# Designing a nanobody against a Pseudomonas VapC toxin

A leucine in a loop near the target's C-terminus sat at the heart of this site, with glutamates just before it in the chain and an arginine just after. The target was a VapC family toxin from a type II toxin-antitoxin system of an unclassified Pseudomonas, and the binder was a 117-residue nanobody.

Target sequence: MVRSLFDTNILIDHLSGRPLAEQVIHAAHRPMISLITYMEVLVGAGDAKEADTLRHWMGQQFEVVPVSLDIAHEAVLLRQQRRIKLPDAIIWASARLAGAVLVTRNTKDFPETELGVRVQYHL

Starting nanobody: EVQLVESGGGLVQPGRSLTLSCAASGFISGLNVAGWYRQAPGKQRELVAAIQDDEPNYADSVKGRFTISRDNAKNSIYLQMNSLRPEDTALYYCAALDLDRRGKLYWGQGTQVTVSS

Backbone model:
């Protein structure tokens, strides 16, 4: 079973009540998120109570992948080769080094033509 | 050490079929994320088909004509190419992503497919 690492937009879709996002998260084998995604979701919290709820949910639902030096080095290469923004490069590098497929709906920054990128729905 | 070795290329007439094979030696995690790319003269390398945890994905230009499959017992992937067209002429590469925490991408040396009358 290949593990999935979800980009931030998939979590935002789920939190917005979109059924397709909920389906893909629940179907995933031992799902993961990058520390960048963890941070981006928490930035959106309106108060400390909501932040606590989001931290608990993410901690229960996902394995959070920290940014190691190996991930940082890979992210630099991805940024240089693909000309994507550094946060996206870190998310992608996290998937690669954690042994997961990156699940996204952002095909502009994460092309389906790359091995290890998977699009499971569109909006 | 991991090596990917393609075979099955050749010269064929339009409308005919070929099957490409890619065997991995020295192992990569069961070829769970692997695929076929091609490069025609003067063009960039493009994805043809990928298989990721048994889910195939195809380039629009080959959808319906090409089929990717995986045989874990033989540590191999295949590309069945039907209804070949002159524009399918290219050097075809097998590629695999090692999911074992390093994310290393391996490439074969390529097998030539030429579709010509």
């Amino acid at each position: 079973m290949v593990r999935s690492l979800f980009d931030t937009n998939i979590l935002i879709d789920h939190l917005s009540g979109r059924p397709l996002a909920e389906q893909v998260i629940h179907a995933a084998h031992r799902p993961m998120i990058s520390l960048i995604t963890y941070m981006e979701v928490l930035v959106g919290a309106g108060d400390a109570k909501e932040a606590d709820t989001l931290r608990h949910w993410m901690g229960q639902q996902f394995e959070v992948v920290p940014v190691s030096l190996d991930i940082a080095h890979e992210a630099v290469l991805l940024r240089q080769q693909r000309r994507i923004k550094l946060p996206d490069a870190i998310i992608w590098a996290s998937a690669r080094l954690a042994g997961a497929v990156l699940v996204t709906r952002n095909t502009k920054d994460f092309p389906e033509t790359e091995l290890g990128v998977r699009v499971q729905y569109h909006l | 050490e991991v090596q990917l070795v393609e075979s099955g290329g050749g010269l064929v007439q339009p409308g005919r079929s070929l099957t490409l094979s890619c065997a991995a030696s020295g192992f990569i995690s069961g070829l769970n994320v692997a695929g076929w790319y091609r490069q025609a003269p003067g063009k960039q390398r493009e994805l043809v088909a990928a298989i990721q945890d048994d889910e195939p994905n195809y380039a629009d230009s080959v959808k319906g004509r090409f089929t990717i499959s995986r045989d874990n017992a033989k540590n191999s992937i295949y590309l069945q190419m039907n209804s070949l067209r002159p524009e399918d002429t290219a050097l075809y590469y097998c590629a695999a992503l090692d999911l074992d925490r390093r994310g290393k991408l391996y490439w074969g040396q390529g097998t030539q497919v030429t579709v010509s009358s």

All structures and outcomes here were computed, and none was measured at the bench. Numbering runs sequentially along each chain and follows no antibody scheme.

In the starting model, the binder's Val33 and Tyr37 lay against that leucine, target Leu115. From CDR2, Gln52 hydrogen bonded to the backbone of the same loop, and Glu55 paired with target Arg118. Binder Asn32, Asp53 and Leu99 gathered around target Val2.

## CDR2, its neighbours and the Leu115 loop

The binder with Asn57 to Lys was predicted to be a stronger hit than the starting design. In CDR2, Asn57 had only grazed target Glu112, whereas the lysine hydrogen bonded to the backbone of target Glu112, Glu114 and Val117. Its longer side chain probably let the charged amine reach carbonyl oxygens in the loop. Backbone hydrogen bonds also appeared from binder Gln52 to target Arg118 and between binder Gly103 and target Arg96. This mutant became the running best.

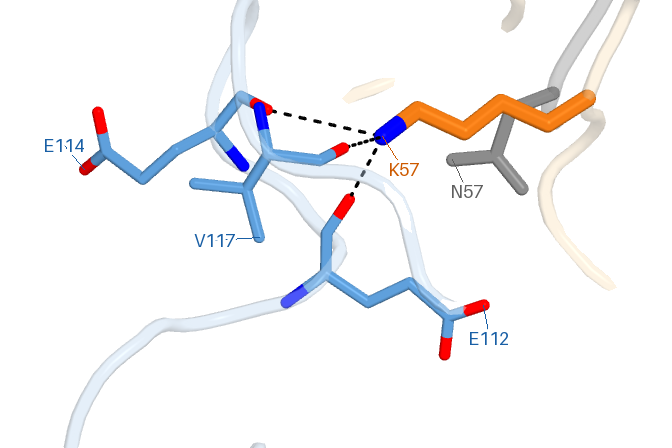
Binder Asn57 to Lys, with the old side chain in gray, the new one in orange, and target Glu112, Glu114 and Val117 in blue. The close-ups each come from a single predicted structure, whose polar contacts are dashed; the discussion ignores those that don't recur across predictions.

Leu97 to Ile and Leu105 to Asp were examined together in CDR3, and predicted binding was greatly diminished. Ile97 rested on target Leu115 as the leucine had, while position 105 exchanged a faint touch on Leu115 for a salt bridge with target Arg96. These contacts did not explain the loss, and neither substitution was kept.

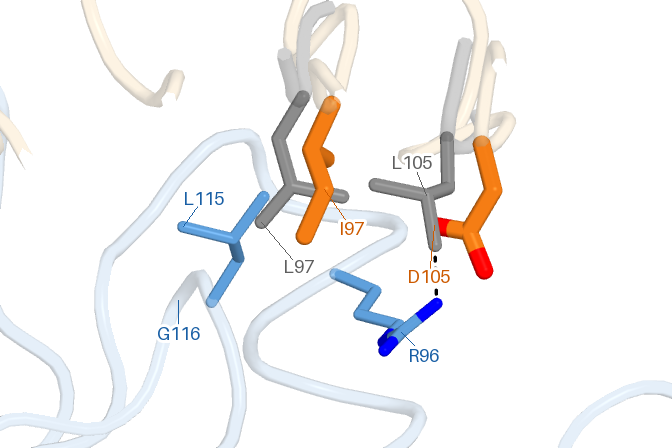
Binder Leu97 to Ile and Leu105 to Asp, with target Arg96, Leu115 and Gly116.

The mutant with Gln52 to Asp and Glu55 to Tyr was expected to bind more avidly than the running best. Position 52 gave up its hydrogen bonds to target Gly116, Val117 and Arg118, and instead settled against Val101 and Arg118, forming a salt bridge with the latter. Position 55 lost its own salt bridge to that arginine, but the tyrosine lay against it and hydrogen bonded to target Gln120. In effect, the arginine's acidic partner moved from 55 to 52. Both substitutions joined Lys57 in the running best.

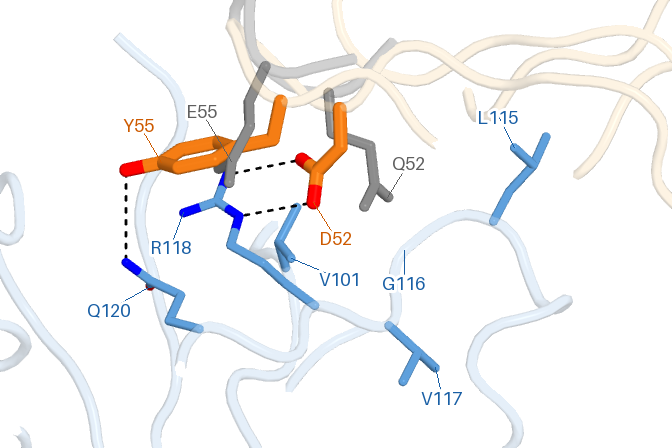
Binder Gln52 to Asp and Glu55 to Tyr, with target Val101, Gly116, Val117, Arg118 and Gln120.

With Val33 to Met and Gly103 to Asp, the binder was modelled as a far weaker hit than the running best. It could not be placed reliably on the target, so there were no new contacts to read. Methionine may have crowded target Leu115, or aspartate may have disturbed the backbone hydrogen bond between Gly103 and target Arg96. The pair was dropped.

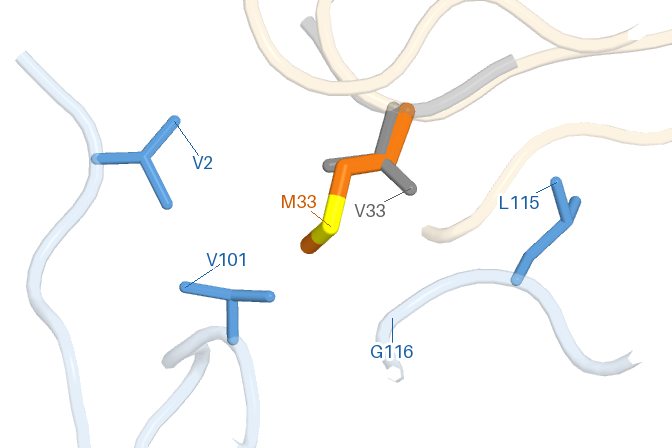
Binder Val33 to Met, with target Val2, Val101, Leu115 and Gly116.

## Arg118 and the loop backbone

Asp52 to Glu was tried alongside Lys57 to Asn, and computed binding fell sharply. Glu52 retained the salt bridge to target Arg118 and the contact with Val101, though it no longer lay against the arginine. Asn57 found no lasting partner. Binder Asn32 also left target Val2 as Val33 reached it, and Tyr37 lost its hydrogen bond to the backbone of target Thr113. Preserving the charge pair was evidently not enough, and the running best stood.

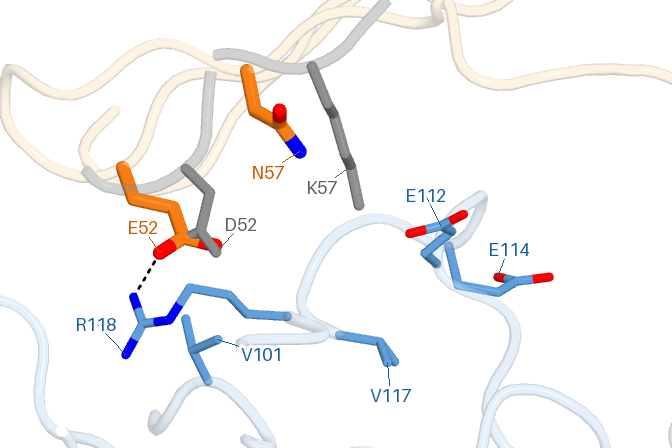
Binder Asp52 to Glu and Lys57 to Asn, with target Val101, Glu112, Glu114, Val117 and Arg118.

The mutant combining Asp52 to Leu with Leu99 to Ile was predicted to bind far less avidly than the running best. No trustworthy model of the complex emerged. Leucine could not supply a charge for target Arg118, and the beta-branched isoleucine may have fitted poorly where Leu99 had met target Val2 and Gly99. Either could have been responsible, and neither was carried forward.

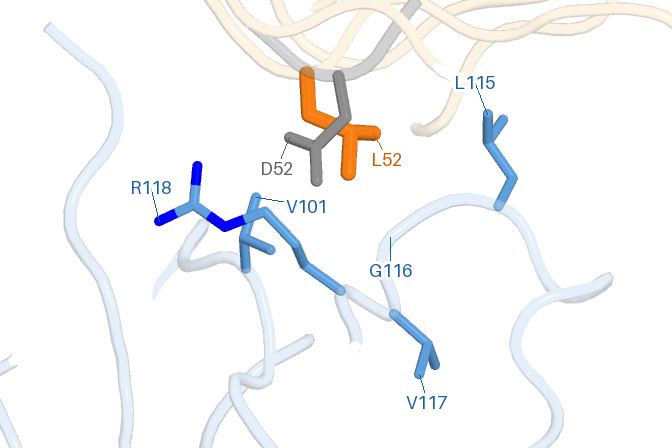
Binder Asp52 to Leu, with target Val101 and the stretch from Leu115 to Arg118.

A binder carrying Asn32 to Gln and Lys57 to Asn came out as a weaker predicted hit than the running best. In CDR1, Gln32 leaned on target Val2 just as the asparagine had. Asn57 lost the lysine's hydrogen bonds to the loop and merely brushed target Glu112, which made it the likelier cause. This mutant was set aside.

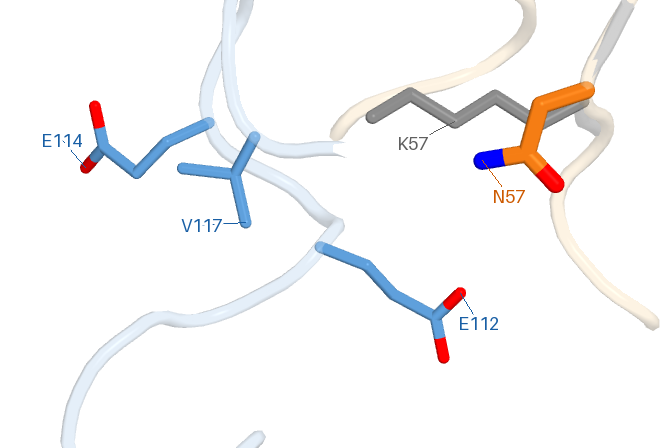
Binder Lys57 to Asn, with target Glu112, Glu114 and Val117.

Lys57 to Asn was then examined alone, and modelled binding was greatly diminished. Here the asparagine still lay against target Glu112 and bonded to its backbone, but the bonds to Glu114 and Val117 were gone. Binder Tyr37 again lost its bond to target Thr113, while Val33 picked up target Val2. This isolated the lysine's contribution and suggested that its reach and positive charge suited the acidic loop. Lys57 stayed.

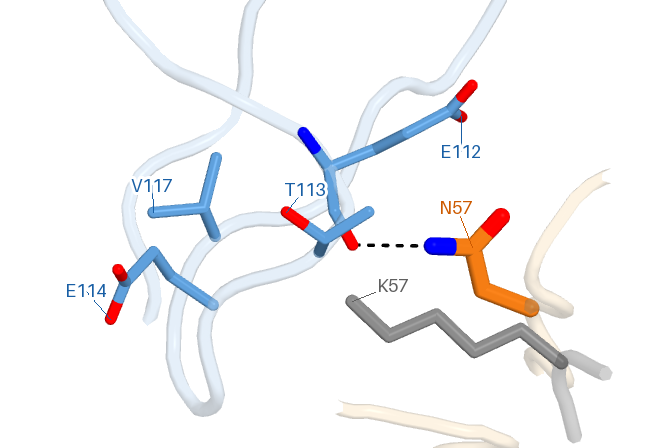
Binder Lys57 to Asn, with target Glu112, Thr113, Glu114 and Val117.

The Asp52 to Thr mutant was expected to bind less avidly than the running best. Threonine rested on target Val2, leaving both Val101 and Arg118. New contacts from binder Val33 to target Val2 and from binder Asp53 to target Met1 apparently did not compensate. The simplest reading was that the aspartate's salt bridge and close fit mattered, and Asp52 was retained.

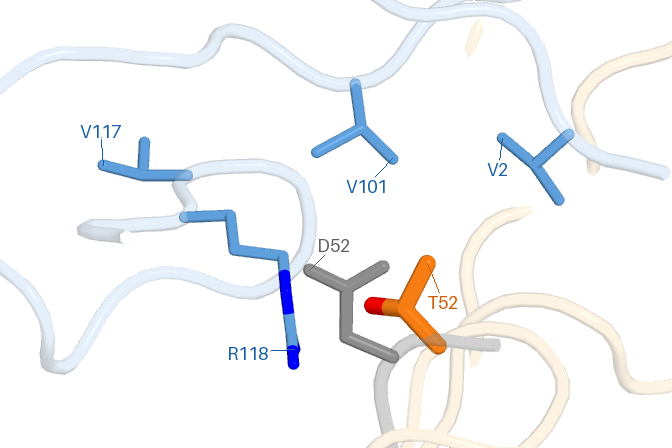
Binder Asp52 to Thr, with target Val2, Val101, Val117 and Arg118.

With both Asp52 to Thr and Leu99 to Pro, the binder was computed to be a much weaker hit than the running best. Its position on the target was too uncertain to interpret. Because threonine alone had cost less, proline probably added to the damage, perhaps by constraining CDR3 where the leucine had covered target Val2 and Gly99. Both were discarded.

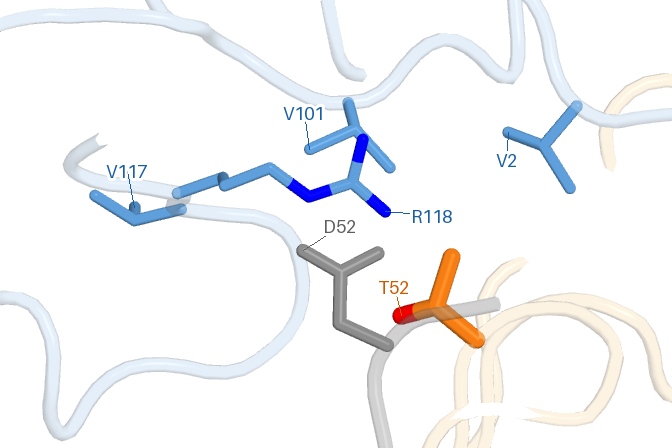
Binder Asp52 to Thr, shown beside target Val2, Val101, Val117 and Arg118.

## The Gln120 side of the site

Ala50 to Gly and Tyr55 to Leu were tested together, and predicted binding dropped steeply. Position 50 scarcely reached target Leu115 with either residue, while Leu55 kept neither of the tyrosine's contacts with target Arg118 and Gln120. Binder Val33 gained target Val2, but Tyr37 lost its bond to target Thr113 and binder Leu97 came away from Leu115. Those wider losses hinted at a shifted fit, possibly because glycine loosened the start of CDR2. The running best was unchanged.

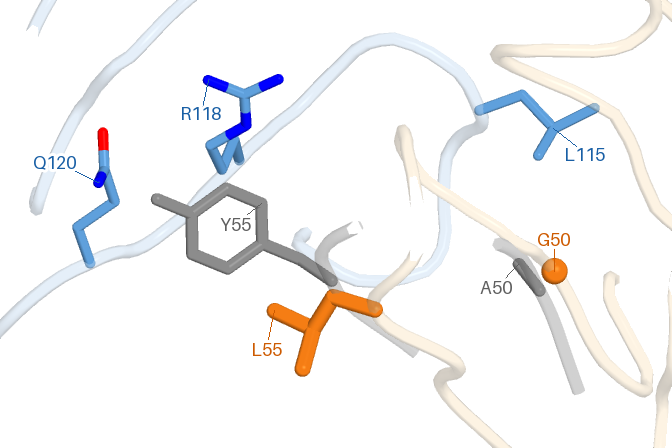
Binder Tyr55 to Leu and Ala50 to Gly, with target Leu115, Arg118 and Gln120.

The mutant with Tyr55 to Pro and Lys57 to Val was predicted to bind much less avidly than the running best. It gave no dependable bound arrangement. A valine side chain could not replace the lysine's hydrogen bonds to the target loop, and proline may also have distorted CDR2. Neither was adopted.

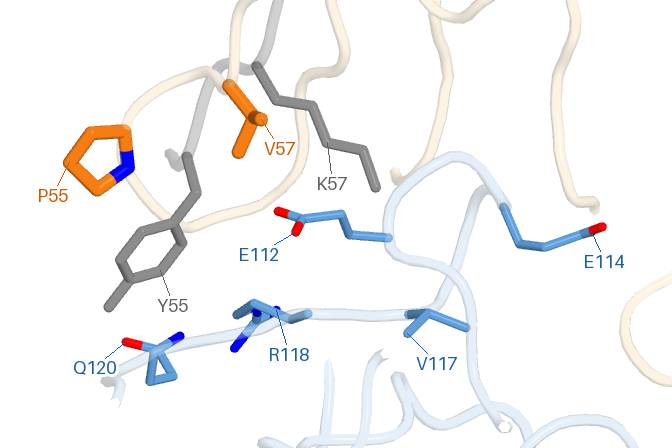
Binder Lys57 to Val and Tyr55 to Pro, with target Glu112, Glu114, Val117, Arg118 and Gln120.

The binder with only Tyr55 to Asn was modelled as a hit comparable to the running best. Asparagine lost the hydrogen bond to target Gln120 and only skimmed Arg118, so the tyrosine's contacts seemed to be worth little. The earlier gain at positions 52 and 55 may therefore have owed more to adding Asp52, or removing Glu55, than to the aromatic ring. The running best kept Tyr55.

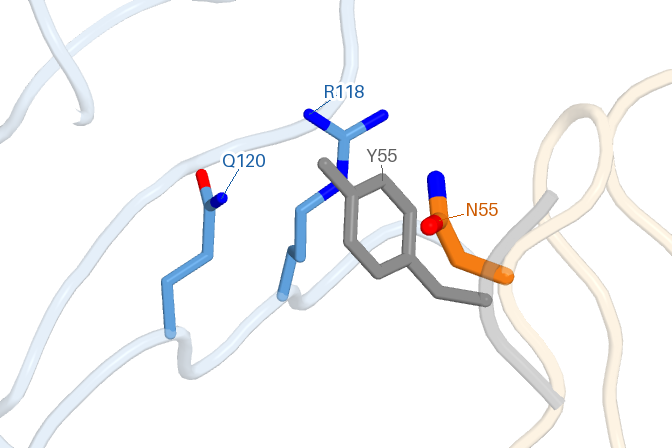
Binder Tyr55 to Asn, with target Arg118 and Gln120.

## From the Val2 patch back to the Leu115 loop

Val33 to Leu was examined with Leu99 to Phe, and computed binding was diminished. Where the valine had sat against target Leu115, Leu33 made only glancing contact with Val2, Val101, Leu115 and Gly116. Phe99 kept target Val2 and Gly99 and added Ala100, but binder Asp52 slipped off target Val101. The added bulk may have held the surfaces slightly apart. The pair was not kept.

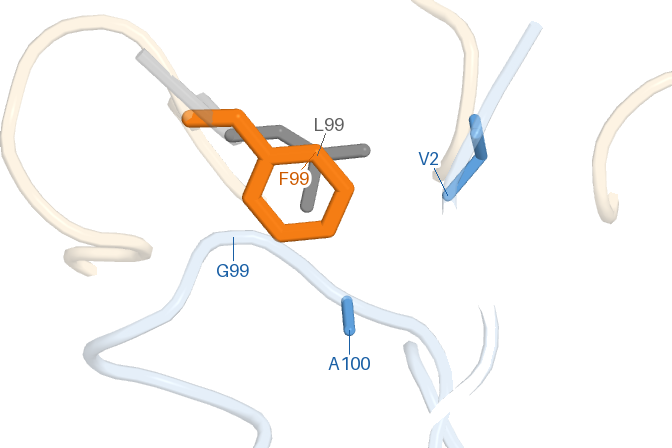
Binder Leu99 to Phe, with target Val2, Gly99 and Ala100.

The mutant with Ala96 to Ser and Leu99 to Tyr was expected to bind about as well as the running best. Binder position 96 remained at the fringe of target Leu115. Tyr99 covered target Val2 and Gly99 and added a hydrogen bond to the backbone of Ala100, while binder Asp53 reached target Met1. In exchange, binder Arg102 left target Leu97, and Gly103 lost its backbone bond with target Arg96. Gains and losses may have cancelled, and the running best stayed in place.

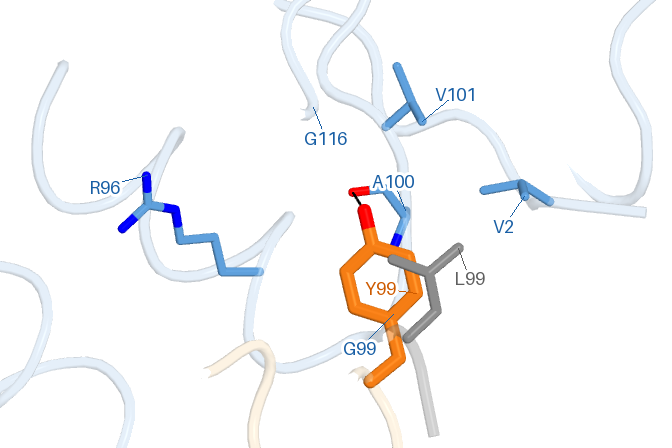
Binder Leu99 to Tyr, with target Val2, Arg96, Gly99, Ala100, Val101 and Gly116.

Pairing Tyr55 to Asn with Lys57 to Asn gave a far weaker predicted hit than the running best. The hydrogen bonds from both positions disappeared, leaving Asn55 hardly in contact with target Arg118 and Asn57 just grazing Glu112, although binder Val33 gained target Val2. Since Asn55 alone had been about neutral and Asn57 alone very costly, the missing lysine was the probable cause. This mutant was dropped.

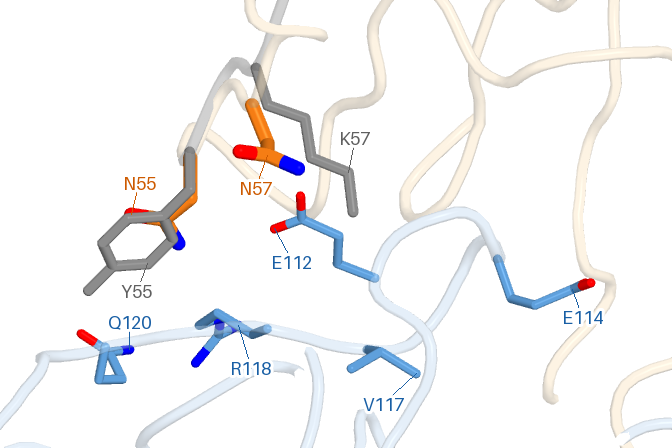
Binder Lys57 to Asn and Tyr55 to Asn, with target Glu112, Glu114, Val117, Arg118 and Gln120.

Binder Leu97 to Met and Leu105 to Glu were examined together, and predicted binding was enhanced. Met97 lay against target Leu115 as the leucine had. Glu105 traded a marginal contact with Leu115 for a place near target Glu114, where like charges would ordinarily repel. The contacts did not account for the gain. Flexible methionine may have fitted Leu115 better than leucine or isoleucine, but neither substitution was tested alone. Both entered the running best.

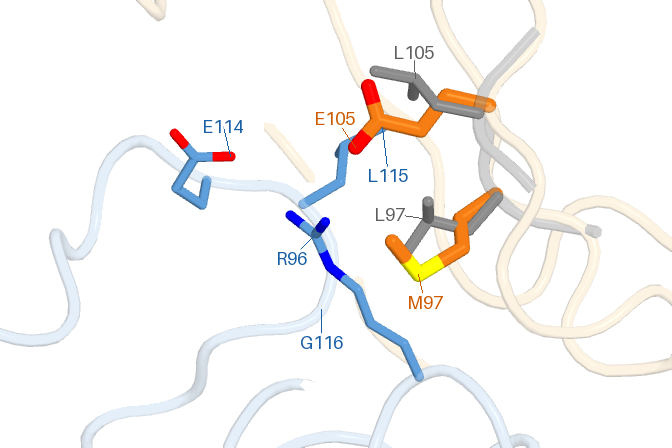
Binder Leu97 to Met and Leu105 to Glu, with target Arg96, Glu114, Leu115 and Gly116.

## The interface as a whole

The best design overall carried Gln52 to Asp, Glu55 to Tyr, Asn57 to Lys, Leu97 to Met and Leu105 to Glu. It was predicted to bind far better than the starting nanobody, and its interface was modelled with confidence.

Final nanobody: EVQLVESGGGLVQPGRSLTLSCAASGFISGLNVAGWYRQAPGKQRELVAAIDDDYPKYADSVKGRFTISRDNAKNSIYLQMNSLRPEDTALYYCAAMDLDRRGKEYWGQGTQVTVSS

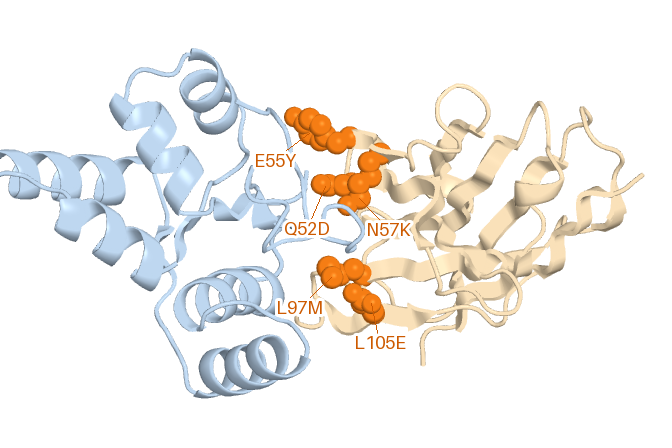
The whole final complex, with the target in pale blue, the binder in pale orange and the side chains that differ from the start as orange spheres.

Above all, the predictions favored a lysine at binder position 57, reaching the backbone of target Glu112, Glu114 and Val117. They also favored an aspartate at 52, seated on target Val101 and paired with Arg118. Around target Leu115, the preferred design placed the largely hydrophobic side chains of Val33, Tyr37 and Met97, with framework Leu47 on neighbouring Thr113. Binder Asn32, Asp53 and Leu99 covered target Val2, and Arg102 formed a salt bridge with target Asp70.

There was some latitude at binder position 55, where asparagine served about as well as tyrosine, and at 99, where tyrosine was tolerated alongside Ser96. The predictions argued most clearly against replacing Lys57 with a short neutral residue or taking the charge off Asp52. Larger residues at 33 and prolines at 55 or 99 also fared poorly, though only ever in combination with another substitution. An extra salt bridge was no guarantee either, since the predictions favored Met97 with Glu105 over Ile97 with Asp105, despite the aspartate's pairing with target Arg96.